Mutating a nanobody against a methyltransferase

The target is a methyltransferase from Gammaproteobacteria.

Target sequence: NPTTLYDVGGNTGKWALRCCKYNENIAVTLLDLPQQIILAKENIANAGFSARIDFHAVDMLSDASLPGEADIWWMSQFLDCFSPEQIISILSKIASVMKPGAKLCIMELFWDAQRFEATSFSLNASSLYFTCMANGNSRFYSAEKFYEYLNKAGFQVAERHDNLGVGHTLLICQKK

Starting nanobody, numbered sequentially rather than by an antibody scheme: EVQLVESGGGLVQAGGSLRLSCVASGITFLSFLMAWYRQPPGNERDWVATILLDSTFYADSVKGRFTVSRDNAKNTLYLQMNSLEPEDTATYYCWDLLNSIWGQGTLVTVSS

Computed backbone of the complex, before any changes:
């Protein structure tokens, strides 16, 4: 009866490891590009968790199909790497395979959800610098725009939690 | 059937403390993502605190005064409320991501 979670854009596997260390009843599959999966596998093996975490190499912008069995689709600072049209495409792809009752969880730093003192630190500053220095794509989205993208892809926002960590917002979404 | 039952509410004077409990039944383990909300009389439900794995997050109005924690062996989520103010008067609810359910609520009244 484990809770099944897809760590979308799970990168080096840090969050997947935290989930597995937290509770034996969370089953994680990490979805990322092939080269990221190679690094994540090394990190997870070095931490001794190879038997607990599965991997699915995928380019979310491609035509490749996704597995659809997860209870939770976790997307932390993943969508902010994409243009609005790409975000809608990724969300639509997920909506097409997502099982009934599953949750889509999006954690992002939204500019319209900030006070001036949104300040720190390593995660936000690094993300902001890389986004601003990257080839013209803005990674600062408004929550209002994300609601629009979600709605177009067939999702509604069921819950919203602001002020997590250094100013992140968690959106918990369900298919309409 | 999964159920969440809050308890520990009551009448307390300003400056006092209460600890709320939320006991989950019908599940083997608490969700890795749970939260406390509150609904002041005549107002909408407001977010209070979230626990995600081992991380905790708080609304500005309660930061430094409230502490969320949990005991997975007892399937119980806690909210320790210190330095209570009349503005904290509300019905307090716990929330579970995996089951998309709310508890029944427990009333906290803070008198001046």
């Amino acid at each position: 009866n484990p809770t099944t979670l897809y760590d979308v854009g799970g990168n080096t596997g840090k969050w997947a490891l935290r989930c597995c260390k937290y509770n034996e009843n969370i089953a994680v599959t990490l979805l990322d590009l092939p080269q990221q999966i190679i690094l994540a596998k090394e990190n997870i093996a070095n931490a001794g968790f190879s038997a607990r975490i599965d991997f699915h190499a995928v380019d979310m912008l491609s035509d490749a199909s996704l597995p659809g069995e997860a209870d939770i689709w976790w997307m932390s600072q993943f969508l902010d790497c994409f243009s609005p049209e790409q975000i809608i495409s990724i969300l639509s792809k997920i909506a097409s395979v997502m099982k009934p009752g599953a949750k889509l969880c999006i954690m992002e730093l939204f500019w319209d959800a900030q006070r001036f003192e949104a300040t720190s630190f390593s995660l936000n500053a690094s993300s902001l610098y890389f986004t601003c220095m990257a080839n013209g794509n803005s990674r600062f989205y408004s929550a209002e725009k994300f609601y629009e993208y979600l709605n177009k892809a067939g999702f509604q926002v069921a819950e919203r939690h602001d002020n997590l960590g250094v100013g992140h917002t968690l959106l918990i979404c369900q298919k309409k | 059937e999964v159920q969440l039952v809050e308890s520990g509410g009551g009448l307390v004077q300003a400056g006092g403390s209460l600890r709320l409990s939320c006991v989950a039944s019908g599940i083997t383990f608490l969700s890795f993502l749970m939260a406390w909300y509150r609904q002041p009389p005549g107002n909408e439900r407001d977010w209070v605190a979230t626990i995600l794995l081992d991380s905790t997050f708080y609304a500005d109005s309660v930061k430094g005064r409230f502490t969320v924690s949990r005991d997975n062996a007892k399937n119980t989520l806690y909210l320790q409320m210190n330095s209570l103010e009349p503005e904290d008067t509300a019905t307090y609810y716990c929330w579970d991501l995996l089951n998309s359910i709310w508890g029944q609520g427990t009333l906290v009244t803070v008198s001046s």

Every structure and outcome here is a computed prediction, and none has been tested by experiment.

Do D54→I and L98→P give the target a stronger partner than the starting nanobody, the first baseline? No, a far weaker one is predicted, with no reliable binding pose. In the baseline, D54 in CDR2 grazes target R18, and L98 in CDR3 rests on target I72. Removing a negative charge near arginine could hurt, as could constraining the loop with proline, but the effects cannot be separated.

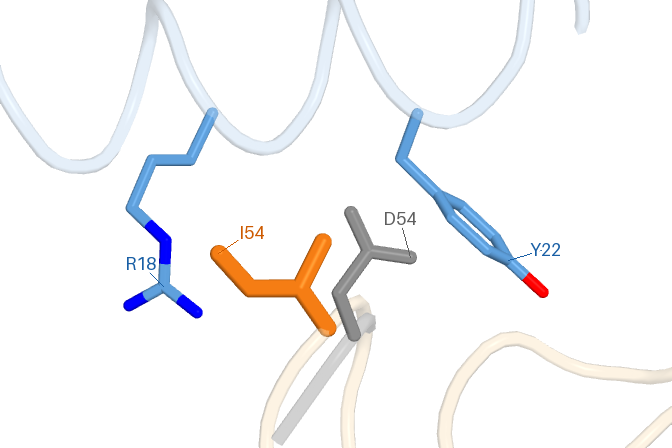
D54→I is laid onto the baseline pose near target R18 and Y22, with the old side chain gray, the new one orange and target residues blue. In every panel, a dashed line is a polar contact in that particular model; the text follows the consensus of the predictions, so the two can differ.

Are L52→W and S100→D likely to improve, impair or maintain binding? They likely impair it greatly, leaving no convincing complex. L52 in CDR2 sits against target W15 and W74, where tryptophan may be too large. S100 in CDR3 hydrogen-bonds to target K103, and its replacement may also contribute.

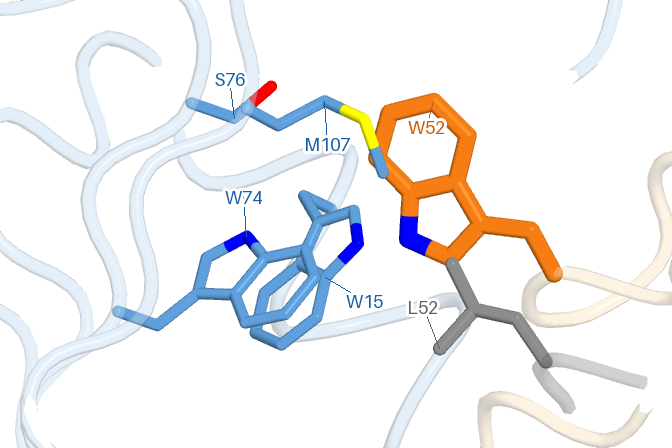
L52→W is shown with target W15, W74, S76 and M107.

Hypothetically, would L33→D make this nanobody worse or better at binding? Far worse, by prediction, and its placement becomes uncertain. L33 in CDR1 lies against target L170, so aspartate probably puts a charge where shedding water is costly.

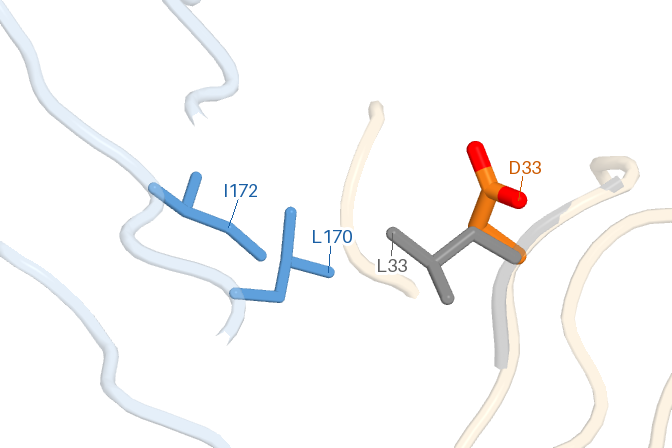
L33→D is overlaid on the baseline pose beside target L170 and I172.

Does the target get a stronger partner from L53→K and S100→I? No, a much weaker one is expected, with no dependable pose. L53 in CDR2 nestles among W15, R18, C19 and Y22 on a target helix. Lysine would bring positive charge near that arginine, while isoleucine cannot make serine's side-chain hydrogen bond to target K103. Either could be responsible.

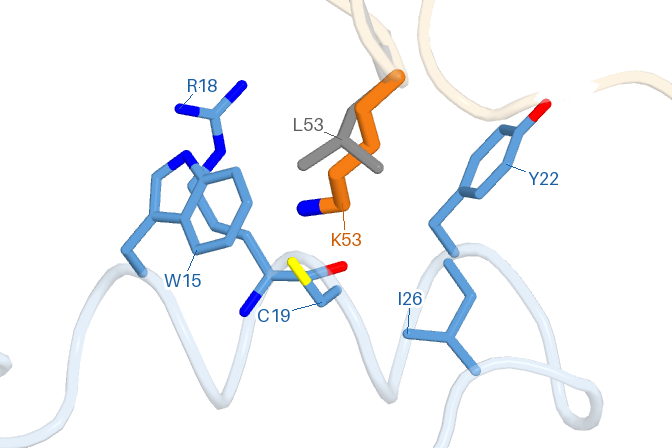
L53→K is placed on the baseline pose among target W15, R18, C19 and Y22.

What is the estimate for F32→W: improved, impaired or unchanged binding? Likely impaired. F32 in CDR1 contacts target L5, Y22, I26 and I72. Tryptophan keeps these and adds target W15 and W74, but binder N72 loses its hydrogen bond to target Y22. The larger ring may nudge its neighbors out of place.

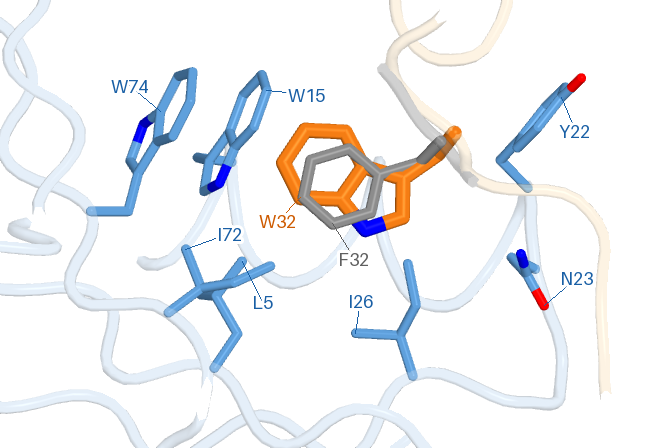
F32→W is shown amid target L5, W15, Y22, I26, I72 and W74.

Would pairing F32→W with L97→D make binding worse or better? Far worse than the baseline in the model, which finds no credible pose. L97 in CDR3 leans on target K103 and I172. Since F32→W alone costs less, aspartate appears to add harm, perhaps by setting a negative charge against the target's nonpolar I172.

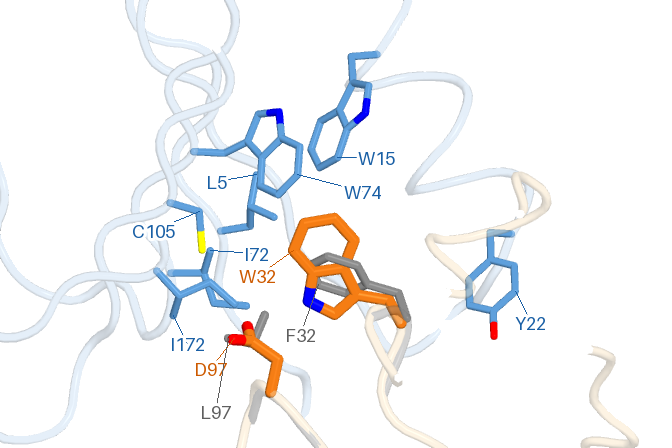
F32→W and L97→D are laid onto the baseline pose near target Y22, I72, W74, C105 and I172.

Does F32→I make a stronger partner? No, a weaker one is predicted. Isoleucine keeps target I26 and reaches W15 but loses L5, Y22 and I72. Binder L30 gains a backbone hydrogen bond to target N23, while binder L33 and Y37 stop packing against target L170 and H161, respectively. Phenylalanine seems to fit this hydrophobic patch better than either the smaller or the larger replacement.

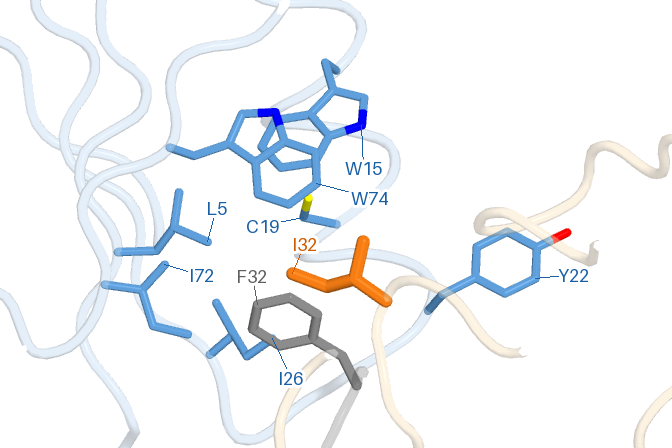
F32→I is shown with target L5, W15, Y22, I26 and I72.

Is F57→E expected to improve, impair or maintain binding? It likely impairs it. F57 in CDR2 covers target L164 and G165, whereas glutamate forms a salt bridge with target R115. Binder F32 trades target I72 for W15, and binder S55 loses its hydrogen bond to target R18. The charge pair apparently cannot repay these losses.

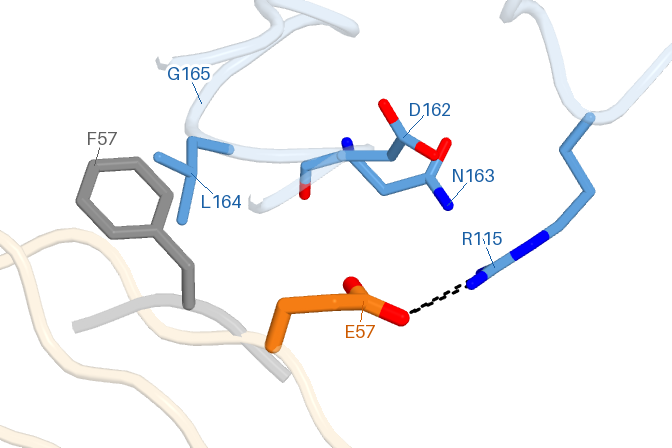
F57→E is shown near target R115, L164 and G165.

In principle, would A35→H leave the nanobody worse or better at binding? Much worse, as modelled, with no trustworthy pose. A35 in CDR1 only brushes target H161, and there may be too little room for a ring.

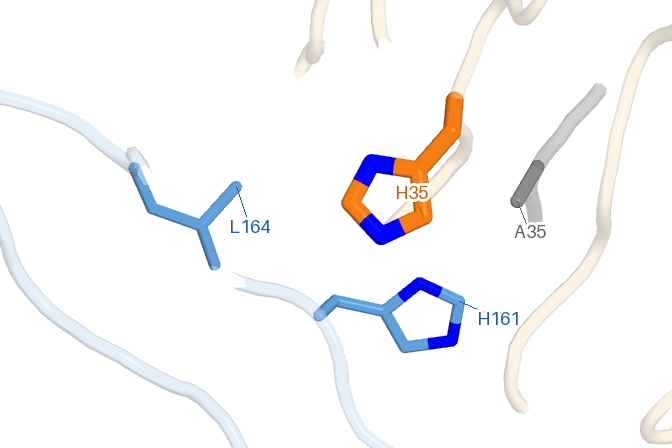
A35→H is shown beside target H161 and L164.

Can T50→L with F57→M offer the target a stronger partner? No, the prediction is a weaker one. T50 in CDR2 lightly touches target H161 and L164, and leucine retains only the latter contact. Methionine keeps target L164 but loses G165, again suggesting that the flat ring fits better. Hydrogen bonds from binder S55 and N72 to target R18 and Y22 also disappear, and neither mutation can be blamed alone.

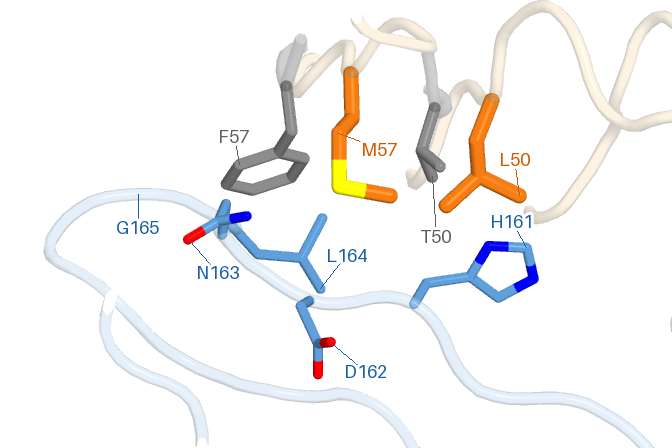
T50→L and F57→M are shown along target H161 through G165.

Should L53→W improve, impair or maintain binding? It likely impairs it severely, and no clear pose emerges. Leucine fits among target W15, R18, C19 and Y22. Tryptophan is also hydrophobic, so the trouble is probably its size or shape.

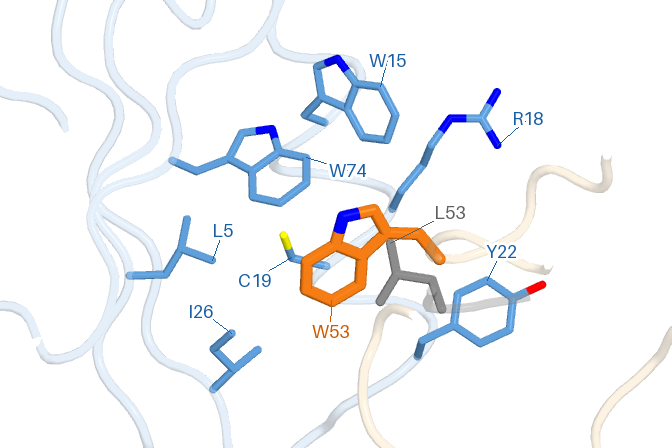
L53→W is shown with target W15, R18, C19 and Y22.

Would W95→R together with L97→Q make binding worse or better? Better, by prediction, and both CDR3 mutations enter the baseline. W95 hydrogen-bonds to target E159 and lies against E159, H161 and I172, whereas arginine forms a salt bridge with E159. Glutamine exchanges leucine's contacts with target K103 and I172 for packing and a hydrogen bond at H161. Polar partners seem to suit this target strand, though neither mutation is tested alone. Binder L98 also gains contact with target K103, and binder S100 bonds to target E159, while binder Y37 loses target H161 and binder N72 loses its bond to target Y22.

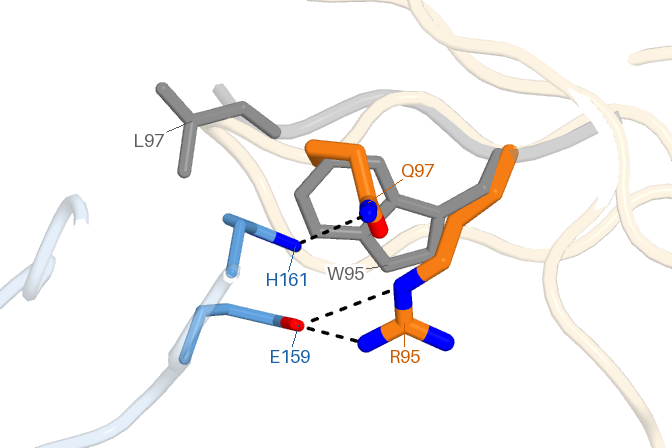
W95→R and L97→Q are shown with target E159 and H161, with the old binder laid onto the new pose.

Does S100→Y give the target a stronger partner than this new baseline? Yes, a stronger one is predicted, and the mutation is kept. Serine's hydrogen bond to target E159 gives way to a ring lying against target K103, A158, E159 and I172. Binder N72 also gains a hydrogen bond to the backbone of target Y22. The broader packing plausibly outweighs the lost bond.

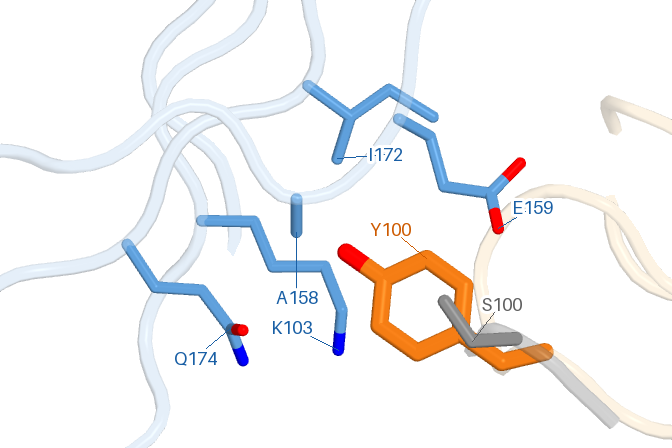
S100→Y is shown among target K103, A158, E159, I172 and Q174.

Are L30→F and F32→Y estimated to improve, impair or maintain binding? They likely impair it greatly, leaving the pose unresolved. L30 in CDR1 makes a backbone hydrogen bond to target Y22, and binder F32 contacts target L5, Y22 and I72. Tyrosine's hydroxyl may be unwelcome in that nonpolar patch, although the new ring at binder position 30 could also interfere.

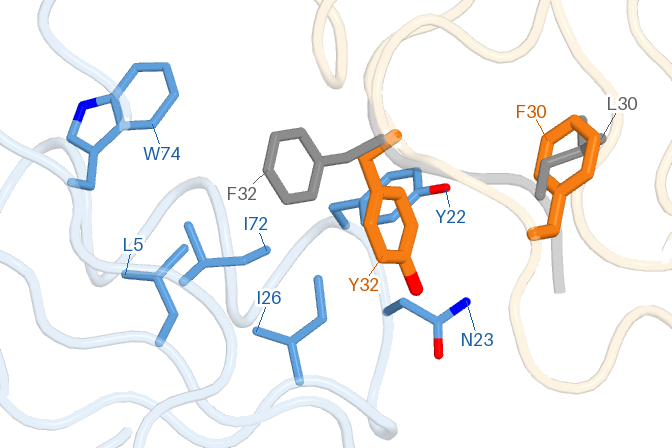
L30→F and F32→Y are overlaid on the baseline pose near target L5, Y22, N23 and I72.

Hypothetically, is the nanobody worse or better at binding with Q97→H? Better in the model, so histidine joins the baseline. Glutamine both touches and hydrogen-bonds to target H161, while histidine stays against H161 and bonds to target E159 instead. Its polar ring may suit doing both jobs at once. Binder W47 in the framework gains packing and a hydrogen bond with target H161, and binder F29 reaches target T3.

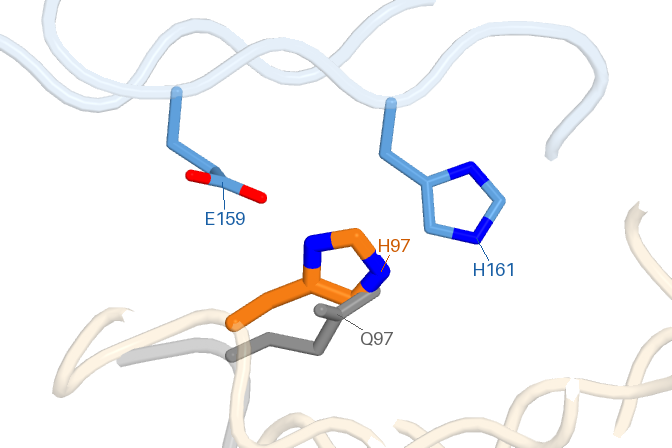
Q97→H is shown beside target E159 and H161.

Does L98→N yield a stronger partner? No, a far weaker one is predicted. Leucine's packing against target K103 is replaced by a backbone hydrogen bond, and binder F29 loses contact with target N25. Lysine's long hydrocarbon stem may favor a nonpolar neighbor, but these modest changes do not fully explain so large a drop.

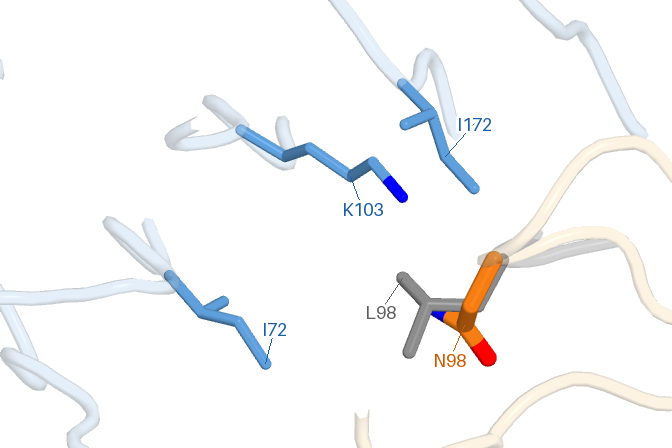
L98→N is shown with target I72, K103 and I172.

Will L52→I improve, impair or maintain predicted binding? It likely impairs it. Leucine touches both target W15 and W74, while isoleucine reaches only W15. The side chains are the same size, so branching closer to the backbone probably spoils the fit.

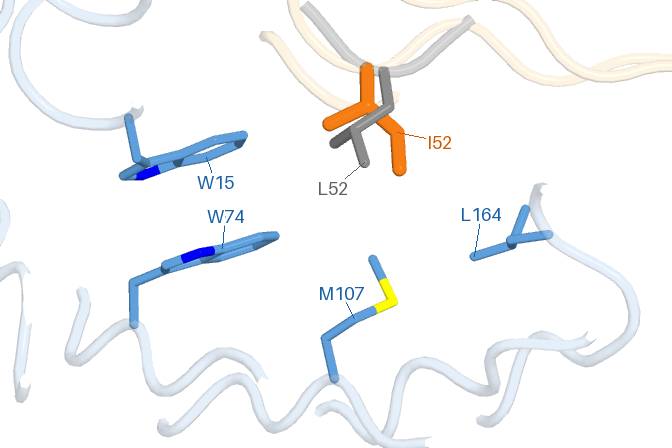
L52→I is shown near target W15, W74, M107 and L164.

The best design carries W95→R, L97→H (by way of glutamine) and S100→Y. It is predicted to be a far better binder than the start, with moderate confidence in the modelled interface.

Final sequence: EVQLVESGGGLVQAGGSLRLSCVASGITFLSFLMAWYRQPPGNERDWVATILLDSTFYADSVKGRFTVSRDNAKNTLYLQMNSLEPEDTATYYCRDHLNYIWGQGTLVTVSS

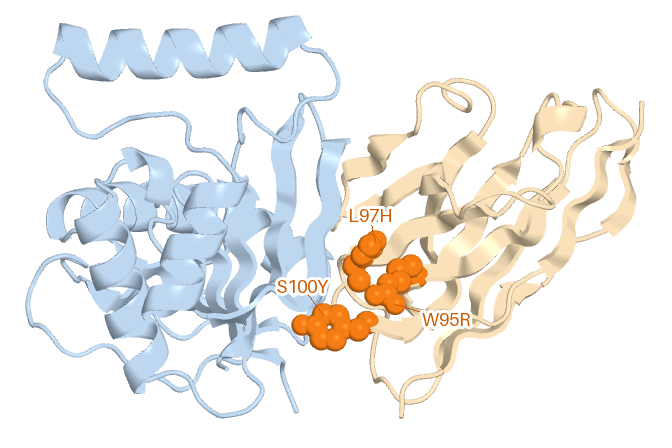
The final complex is shown with the target pale blue, the binder pale orange and the side chains that differ from the start as orange spheres.

What does this target want from a binder? The predictions favor closely fitted hydrophobic side chains in CDR1 and CDR2. Binder F32 lies against target Y22, I72 and W74, and binder L33 against target L170. Binder L52 spans target W15 and W74, binder L53 rests on the target helix from W15 to Y22, and binder F57 covers target L164 and G165. In CDR3, they favor a positive charge at 95 together with a polar ring at 97, facing target E159 and H161. They also favor leucine at binder position 98 against target K103, and an aromatic ring at binder position 100 across target K103, A158, E159 and I172.

The predictions argue against charge at binder positions 33 and 57, aspartate at 97, a small polar residue at 98, extra bulk at 35 and 53, and changes of size or shape at 32 and 52. At these mostly nonpolar sites, they favor preserving the fit over gaining an extra contact or salt bridge.